Client: The target is a bacterial ParE-like toxin domain-containing protein: MRHFASPSYWECYERLPENIRNIANKNFKLLKTNPSLPSLHLKKVKRYYSVRIGMKYRALGIGIKEGILWFWIGTHSEYDKIISQIG

The starting antibody Fv, numbered sequentially along each chain, is: VH: EVQLVESGGGLVQPGGSLRLSCVASGFTFSSYSMNWVRQAPGKGLEWLSYIYPSGIQKYYADSVKGRFTISRDNAKNSMYLQMNSLRAEDTAVYYCVRVRTGIVRGLIDWVFESWGQGTLVTVSS VL: DIVMTQSPLSLPVTPGEPASISCRSSQSLLIVGLNKLDWYLQKPGQSPQLLIYLASNRASGVPDRFSGSGSGTDFTLKISRVEAEDVGVYYCMQNFEGFTFGQGTRLEIK

Backbone model:
Amino acid sequence: MRHFASPSYWECYERLPENIRNIANKNFKLLKTNPSLPSLHLKKVKRYYSVRIGMKYRALGIGIKEGILWFWIGTHSEYDKIISQIG
Amino acid sequence: EVQLVESGGGLVQPGGSLRLSCVASGFTFSSYSMNWVRQAPGKGLEWLSYIYPSGIQKYYADSVKGRFTISRDNAKNSMYLQMNSLRAEDTAVYYCVRVRTGIVRGLIDWVFESWGQGTLVTVSS
Amino acid sequence: DIVMTQSPLSLPVTPGEPASISCRSSQSLLIVGLNKLDWYLQKPGQSPQLLIYLASNRASGVPDRFSGSGSGTDFTLKISRVEAEDVGVYYCMQNFEGFTFGQGTRLEIK
């Protein structure tokens, strides 16, 4: 399973606190090497994937031909708003 | 009035280098992502590079990765494209583009909203 | 890599008649209900200008005779009544992953 990050992911990432960016980097590395780790909480709903980034943050990905394209990272409350719009 | 003025184009030999500049006015330059887009004579548009407002995050098309470097100086309202190891296929008009960034349904969206007049680069021996 | 394919590449039109331009992507551009597809017009001797963003939204100052539609992989730009000022090259562009332009459609008055 290949993992990619889009320009939109990195724009969201740039707005994160430094400690959260560090956790995101660690989790992205773990996704590539050990995606089953319980602390990642990797979930799939239809084409969409989510992982936890610390206690209060989430990242969103979408399935593409080549693997998973991660397109967003932000707070849990922002995540809830986005996920409620996925049909 | 938004204005983007490119400069630094000209004639250069293959393998040479050239630095393009884009001077912005009429908006808060430091708040906008910026692009370089080119158009070979008689051809279509090709996106080349993207730089975020901070100047830290940068992206390149595969065709120019490793040869071109985008940068910005927010104090001077300017964006730059350093072009090295130039090839004949780099001959084109180069456009400076202001990117409008929005949040739509919680997601980032970008449009290439304002374009400069372009500067011509000719790579020929 | 996402490939964007436009048709037709050349579109001669009688003034006052409708025009339709097709854009197809090699993969779906739909994400969270958004189609990451824009349309640009480059008039003769000018820089490109934004017409439509997110498949169907007109940019500021664009006349309502222009409309965009489609979803996923197939998109259409329509001009309900072509005017002389509409002459130029029309480009679709995807912004789902990176940025890729179609090859362009040249609209001309016949």

Consultant: All structures and binding effects discussed here are computed predictions, not measurements.

Client: The first step is VH Y59E + VL V32I. VH Tyr59 rests against target Pro7 and Trp10; VL Val32 touches target Tyr48, Phe71, Ile82 and Ile86. Will the binder engage more strongly?

Consultant: Yes, more strongly, as predicted, so this becomes the template for further mutations. VL Ile32 keeps those contacts and a backbone hydrogen bond to target Tyr48, while VH Glu59 has no steady partner. Fuller hydrophobic packing by isoleucine may outweigh losing the tyrosine.

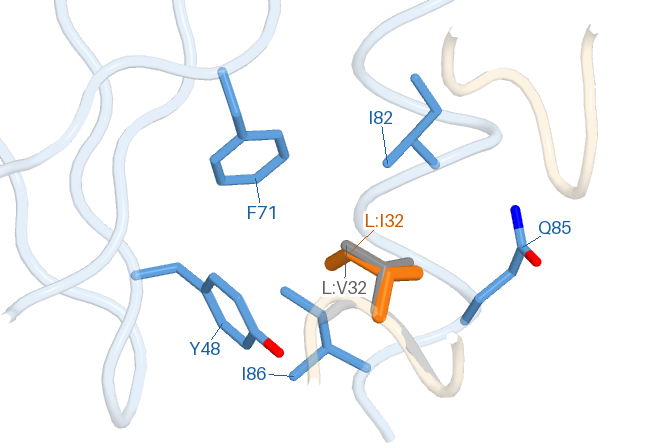
VL V32I beside target Tyr48, Phe71, Ile82 and Ile86, with the old side chain gray, the new orange and target residues blue. Dashes in these pictures mark polar contacts in a single prediction; the text goes by what most predictions agree on, which may be fewer bonds.

Client: Next is VH E59Y + L107I. VH Glu59 lacks a partner; VH Leu107 touches target Phe71, Trp72 and Ile82. Is binding up, down or flat?

Consultant: Up, in the prediction, and both mutations join the template. VH Tyr59 regains target Pro7 and Trp10, hydrogen-bonding to the latter, and VH Tyr50 recovers a bond to target Glu11. VH Ile107 loses Trp72 contact, so the restored ring seems the likelier contributor.

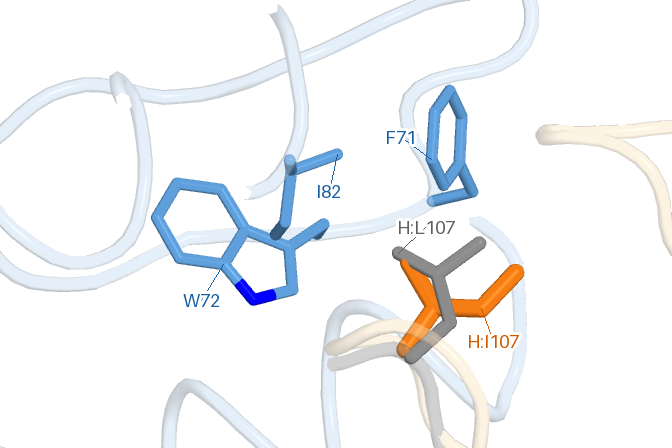
VH L107I beside target Phe71, Trp72 and Ile82.

Client: How does predicted affinity change with VH Y52G + VL E97N? VH Tyr52 bonds to the target backbone and touches Trp10, Glu11 and Glu14; VL Glu97 touches target Leu69.

Consultant: Predicted affinity rises, making this the template. VH Gly52 has no steady contact, VL Asn97 keeps Leu69, and VH Arg105 gains a bond to target Gln85's backbone. Removing negative charge near target Glu66 might help, but the contacts don't explain why the tyrosine is dispensable.

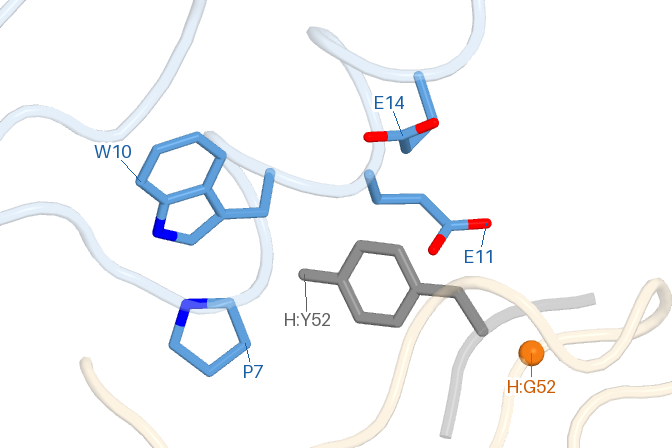
VH Y52G beside target Pro7, Trp10, Glu11 and Glu14.

Client: Is VL I32V + N97H likely to strengthen binding? VL Ile32 sits among target Tyr48, Phe71, Ile82 and Ile86; VL Asn97 meets target Leu69.

Consultant: No, it probably weakens predicted binding, so the template stays. VL His97 keeps Leu69, but VL Val32 stops packing against Tyr48 and Ile86. One carbon shorter, valine may underfill this patch, consistent with the first step.

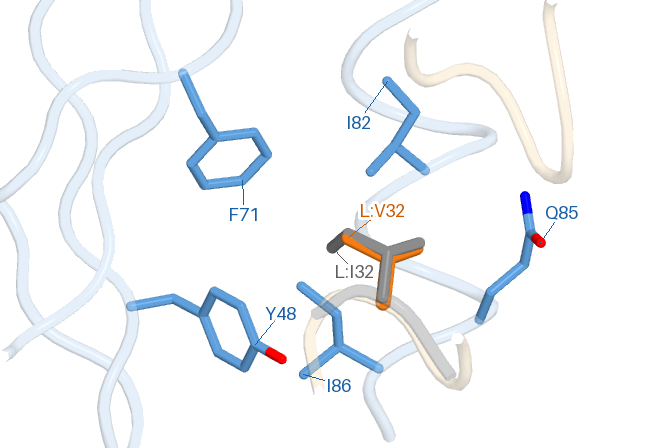
VL I32V beside target Tyr48, Phe71, Ile82 and Ile86.

Client: VH Tyr50 hydrogen-bonds to target Glu11, and VH Tyr59 lies against target Pro7 and Trp10. True or false: VH Y50S + Y59R binds less tightly than the template.

Consultant: True, it is predicted to bind less tightly. VH Ser50 loses Glu11, presumably being too short. VH Arg59 keeps the packing but lacks tyrosine's hydrogen bond to the Pro7 backbone. Either loss could matter.

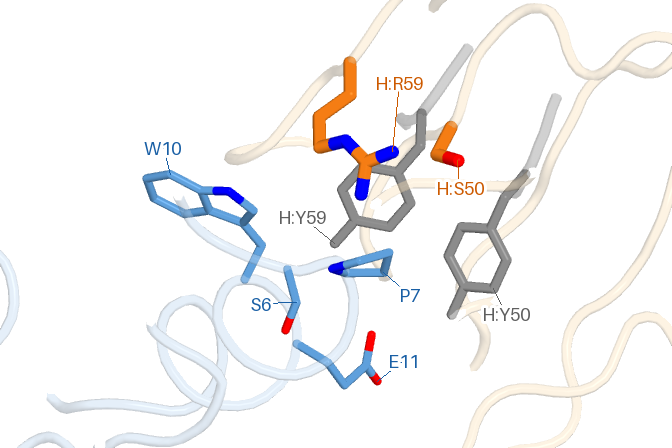
VH Y50S + Y59R beside target Pro7, Trp10 and Glu11.

Client: Will VL I32M + N97D make the binder engage more strongly? VL Ile32 occupies the hydrophobic patch around target Phe71, and VL Asn97 touches target Leu69.

Consultant: No, less strongly, as modelled. Both replacements keep their contacts, though VH Arg105 loses its bond to target Gln85's backbone. Flexible methionine may cost more to hold in place than branched isoleucine, but the contacts offer little explanation.

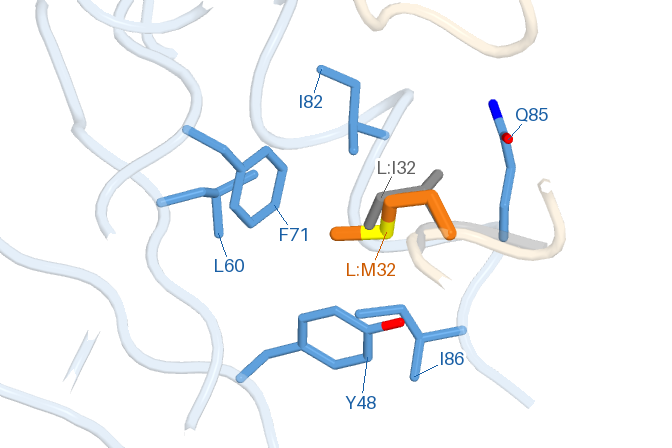
VL I32M beside target Tyr48, Phe71, Ile82 and Ile86.

Client: Up, down or flat for VH Y50R + VL L30Y? VH Tyr50 bonds to target Glu11; VL Leu30 only grazes target Arg47 and Ile62.

Consultant: Predicted binding is flat, and the template stands. VH Arg50 forms a salt bridge with Glu11, and VL Tyr30's backbone bonds to Arg47, but VH Tyr59 loses packing against target Pro7. The gains may simply balance the losses.

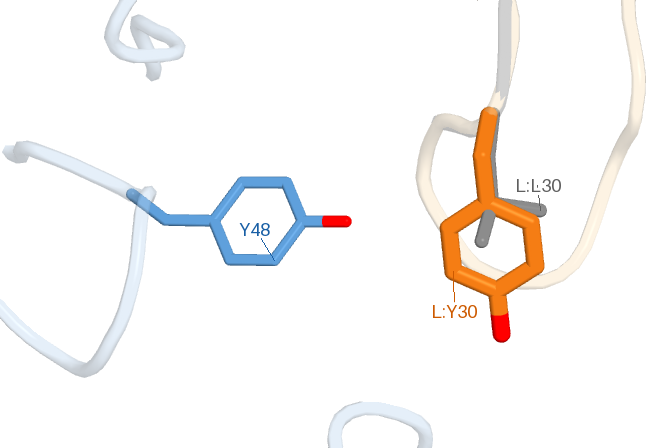
VL L30Y beside target Tyr48.

Client: Describe the effect of VH Y50R + R105K. VH Tyr50 bonds to target Glu11, while VH Arg105 packs against and hydrogen-bonds with target Gln85.

Consultant: Predicted affinity holds steady, so neither is kept. VH Arg50 again pairs with Glu11; VH Lys105 retains Gln85 but loses the bond to its backbone. Charges must shed water to pair, which may leave the salt bridge worth no more than tyrosine's hydrogen bond.

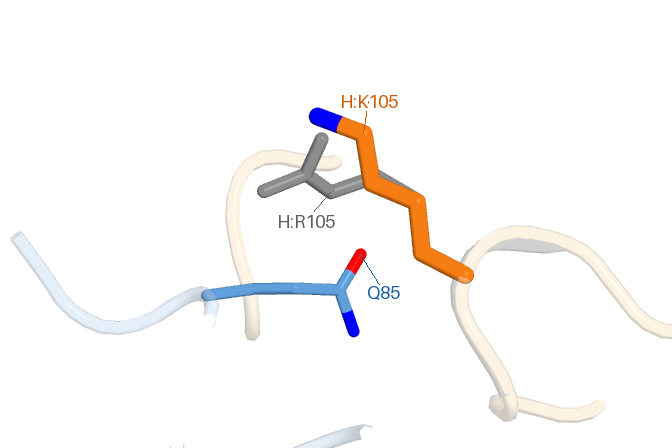
VH R105K beside target Gln85.

Client: Is VH P53A + Y59N likely to strengthen binding? VH Pro53 brushes target Glu11, and VH Tyr59 contacts target Pro7 and Trp10.

Consultant: No, it is predicted to be about neutral, leaving the template unchanged. VH Asn59 keeps only Trp10, but VH Ala53's backbone bonds to target Glu14, and VH Trp47 and Tyr50 now meet Trp10. These additions may compensate for the missing ring.

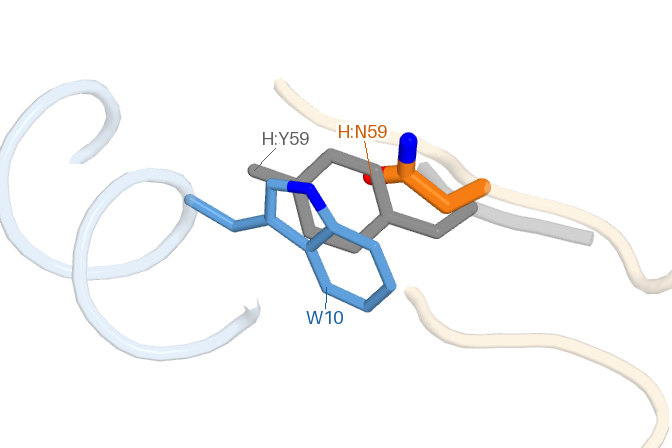
VH Y59N beside target Trp10, with the old binder laid onto the new pose.

Client: VH Tyr59 covers target Pro7 and Trp10; VH Ile107 touches target Phe71. True or false: VH Y59W + I107W binds less tightly than the template.

Consultant: True, far less tightly in the prediction. VH Trp107 adds target Trp72 and Ile82, and VH Trp59 keeps its packing but not the bond to Pro7. VH Arg105 loses its hydrogen bonds with target Gln85, suggesting that the extra bulk displaces the loop.

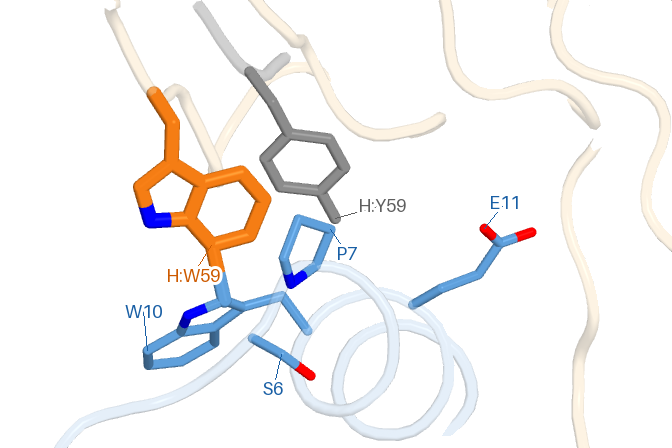
VH Y59W beside target Pro7, Trp10 and Glu11.

Client: Will VH R105S + I108D give stronger engagement? VH Arg105 holds target Gln85, and VH Ile108 lies against target Ser8, Glu11 and Cys12.

Consultant: No, predicted engagement is far weaker. The complex cannot be placed reliably, so its contacts are unknown. Aspartate would plausibly replace hydrophobic packing with repulsion from Glu11, while serine lacks arginine's reach.

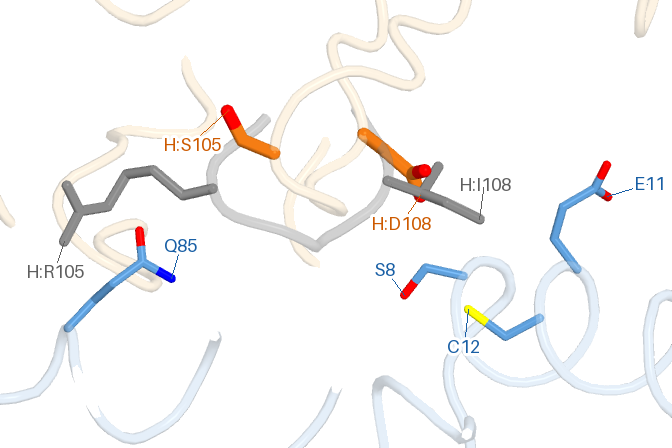
VH R105S + I108D laid onto the template's pose, beside target Ser8, Glu11, Cys12 and Gln85.

Client: Up, down or flat with VH Y59R + G106S? VH Tyr59 meets target Pro7 and Trp10; VH Gly106's backbone bonds to target Trp72.

Consultant: Down, as computed. VH Arg59 loses Pro7, and VH Tyr50 loses its bond to target Glu11. VH Ser106 trades Trp72 for a bond to target Glu78 and contact with Ile82. Glycine may permit a better loop shape, though either mutation could be responsible.

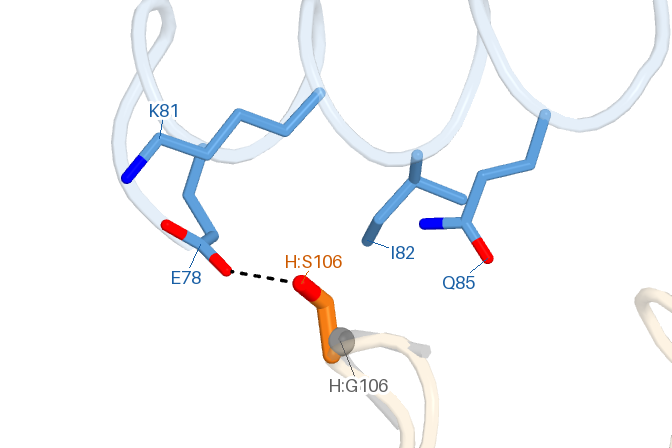
VH G106S beside target Glu78, Lys81, Ile82 and Gln85.

Client: What happens to predicted affinity with VL I31L + N97D? VL Ile31 touches target Ile62 and Phe71; VL Asn97 touches target Leu69.

Consultant: Predicted affinity holds steady, and the template stays. Both keep their contacts, so leucine seems an adequate hydrophobic substitute. Tolerance of VL Asp97 here also points toward methionine as the earlier problem in VL I32M + N97D.

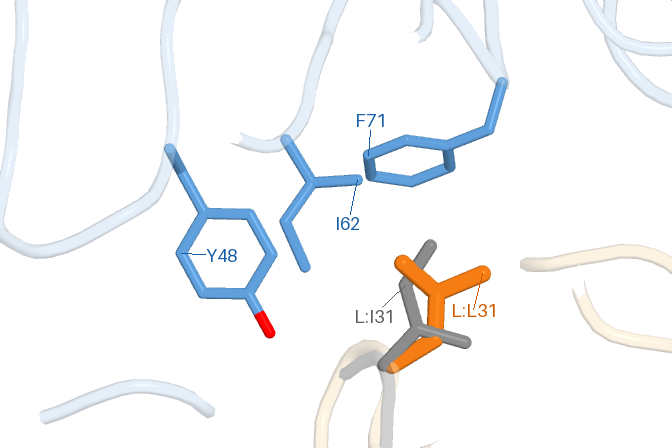
VL I31L beside target Tyr48, Ile62 and Phe71.

Client: Is VL I31S + I32F likely to strengthen binding? Together these isoleucines cover target Tyr48, Ile62, Phe71, Ile82 and Ile86.

Consultant: No, it is expected to weaken binding greatly, and no trustworthy arrangement of the complex emerges. Serine may leave hydrophobic surface uncovered, while phenylalanine may be too large for the neighboring space.

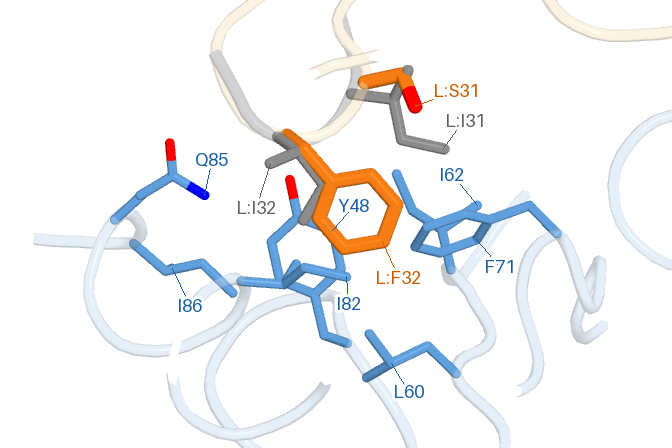
VL I31S + I32F laid onto the template's pose, beside target Tyr48, Ile62, Phe71 and Ile82.

Client: VH Gln57 touches target Trp10 and Glu14; VL Ile32 sits in the patch around target Phe71. True or false: VH Q57D + VL I32K binds less tightly.

Consultant: True, predicted binding is far weaker, with a structure too uncertain to assign contacts. Lysine would bring charge into a hydrophobic patch, and aspartate could repel Glu14.

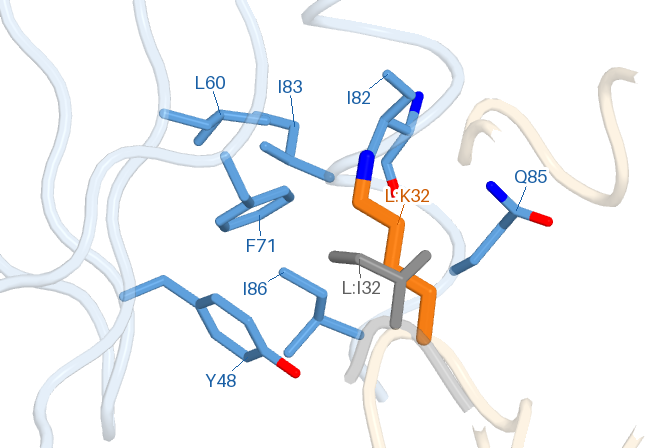
VL I32K laid onto the template's pose, beside target Tyr48, Phe71, Ile82 and Ile86.

Client: Will VH Y59N + R105Q engage the target more strongly? VH Tyr59 contacts target Pro7 and Trp10; VH Arg105 holds target Gln85.

Consultant: No, less strongly, by prediction. VH Asn59 only skims Pro7, VH Gln105 loses the bond to Gln85's backbone, and VH Tyr50 loses its bond to target Glu11. The extra contacts seen with VH P53A + Y59N are absent, which may explain the difference.

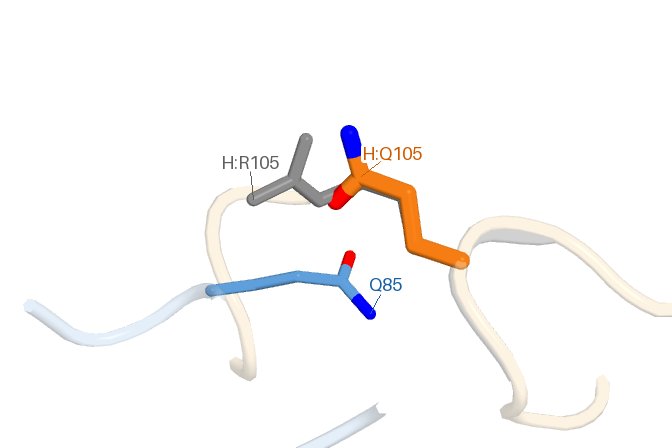
VH R105Q beside target Gln85.

Client: Up, down or flat for VH I108V + VL N97F? VH Ile108 touches target Ser8, Glu11 and Cys12; VL Asn97 touches target Leu69.

Consultant: Modelled binding goes down. VH Val108 no longer reaches Cys12, while VL Phe97 adds target Phe4 and Ile64. Looser packing against the target helix may outweigh that gain, although the mutations' effects aren't separated.

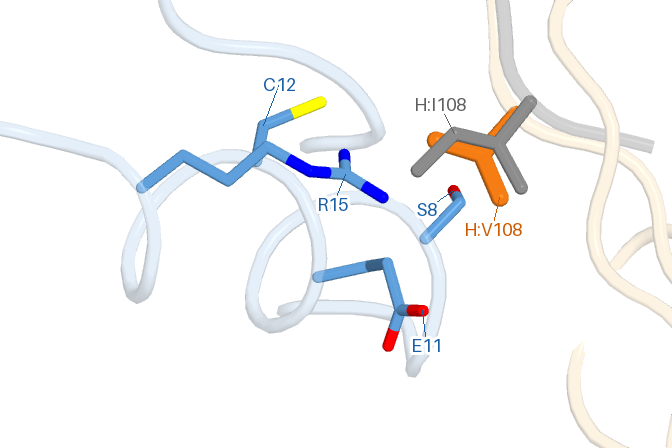
VH I108V beside target Ser8, Glu11, Cys12 and Arg15.

Client: Describe the change with VH G106L + I107V. VH Gly106 bonds to target Trp72, and VH Ile107 rests on target Phe71.

Consultant: Predicted affinity falls. VH Leu106 touches target Lys81 and Ile82 but gives up the Trp72 bond, and VH Val107 makes no lasting contact. The loop probably sits less snugly against the target's strand.

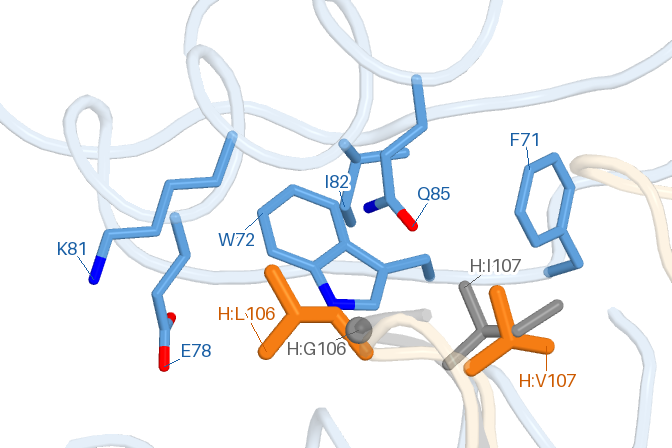
VH G106L + I107V beside target Phe71, Trp72, Lys81 and Ile82.

Client: Which design is best overall?

Consultant: The template from the third step, predicted to bind far better than the start, with a confidently modelled interface. It carries VH Y52G + L107I and VL V32I + E97N: VH: EVQLVESGGGLVQPGGSLRLSCVASGFTFSSYSMNWVRQAPGKGLEWLSYIGPSGIQKYYADSVKGRFTISRDNAKNSMYLQMNSLRAEDTAVYYCVRVRTGIVRGIIDWVFESWGQGTLVTVSS VL: DIVMTQSPLSLPVTPGEPASISCRSSQSLLIIGLNKLDWYLQKPGQSPQLLIYLASNRASGVPDRFSGSGSGTDFTLKISRVEAEDVGVYYCMQNFNGFTFGQGTRLEIK

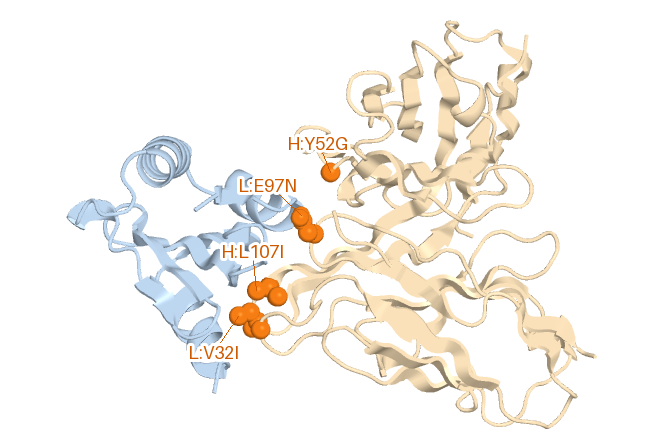
The final complex, with the target pale blue, the binder pale orange and side chains that differ from the start as orange spheres.

Client: What does this target want from a binder?

Consultant: Mutations came in pairs, so individual preferences are inferred. The predictions favor medium-sized aliphatic side chains around target Phe71: isoleucine at VL 32 and VH 107, and isoleucine or leucine at VL 31. VL Phe96 extends that hydrophobic cover over target Ile62, Ile64 and Leu69.

Along the target helix from Pro7 to Glu14, they favor packing by VH Ile108, Trp110 and Tyr59, with tyrosine or arginine at VH 50 to bond with target Glu11. They also favor VH Gly106, whose backbone bonds to target Trp72, and a long, basic side chain at VH 105 against target Gln85.

They disfavor charge or aromatic bulk at VL 32, a small polar residue at VL 31, extra bulk at VH 106 or 107, and acidic residues at VH 57 or 108, which face the target's glutamates.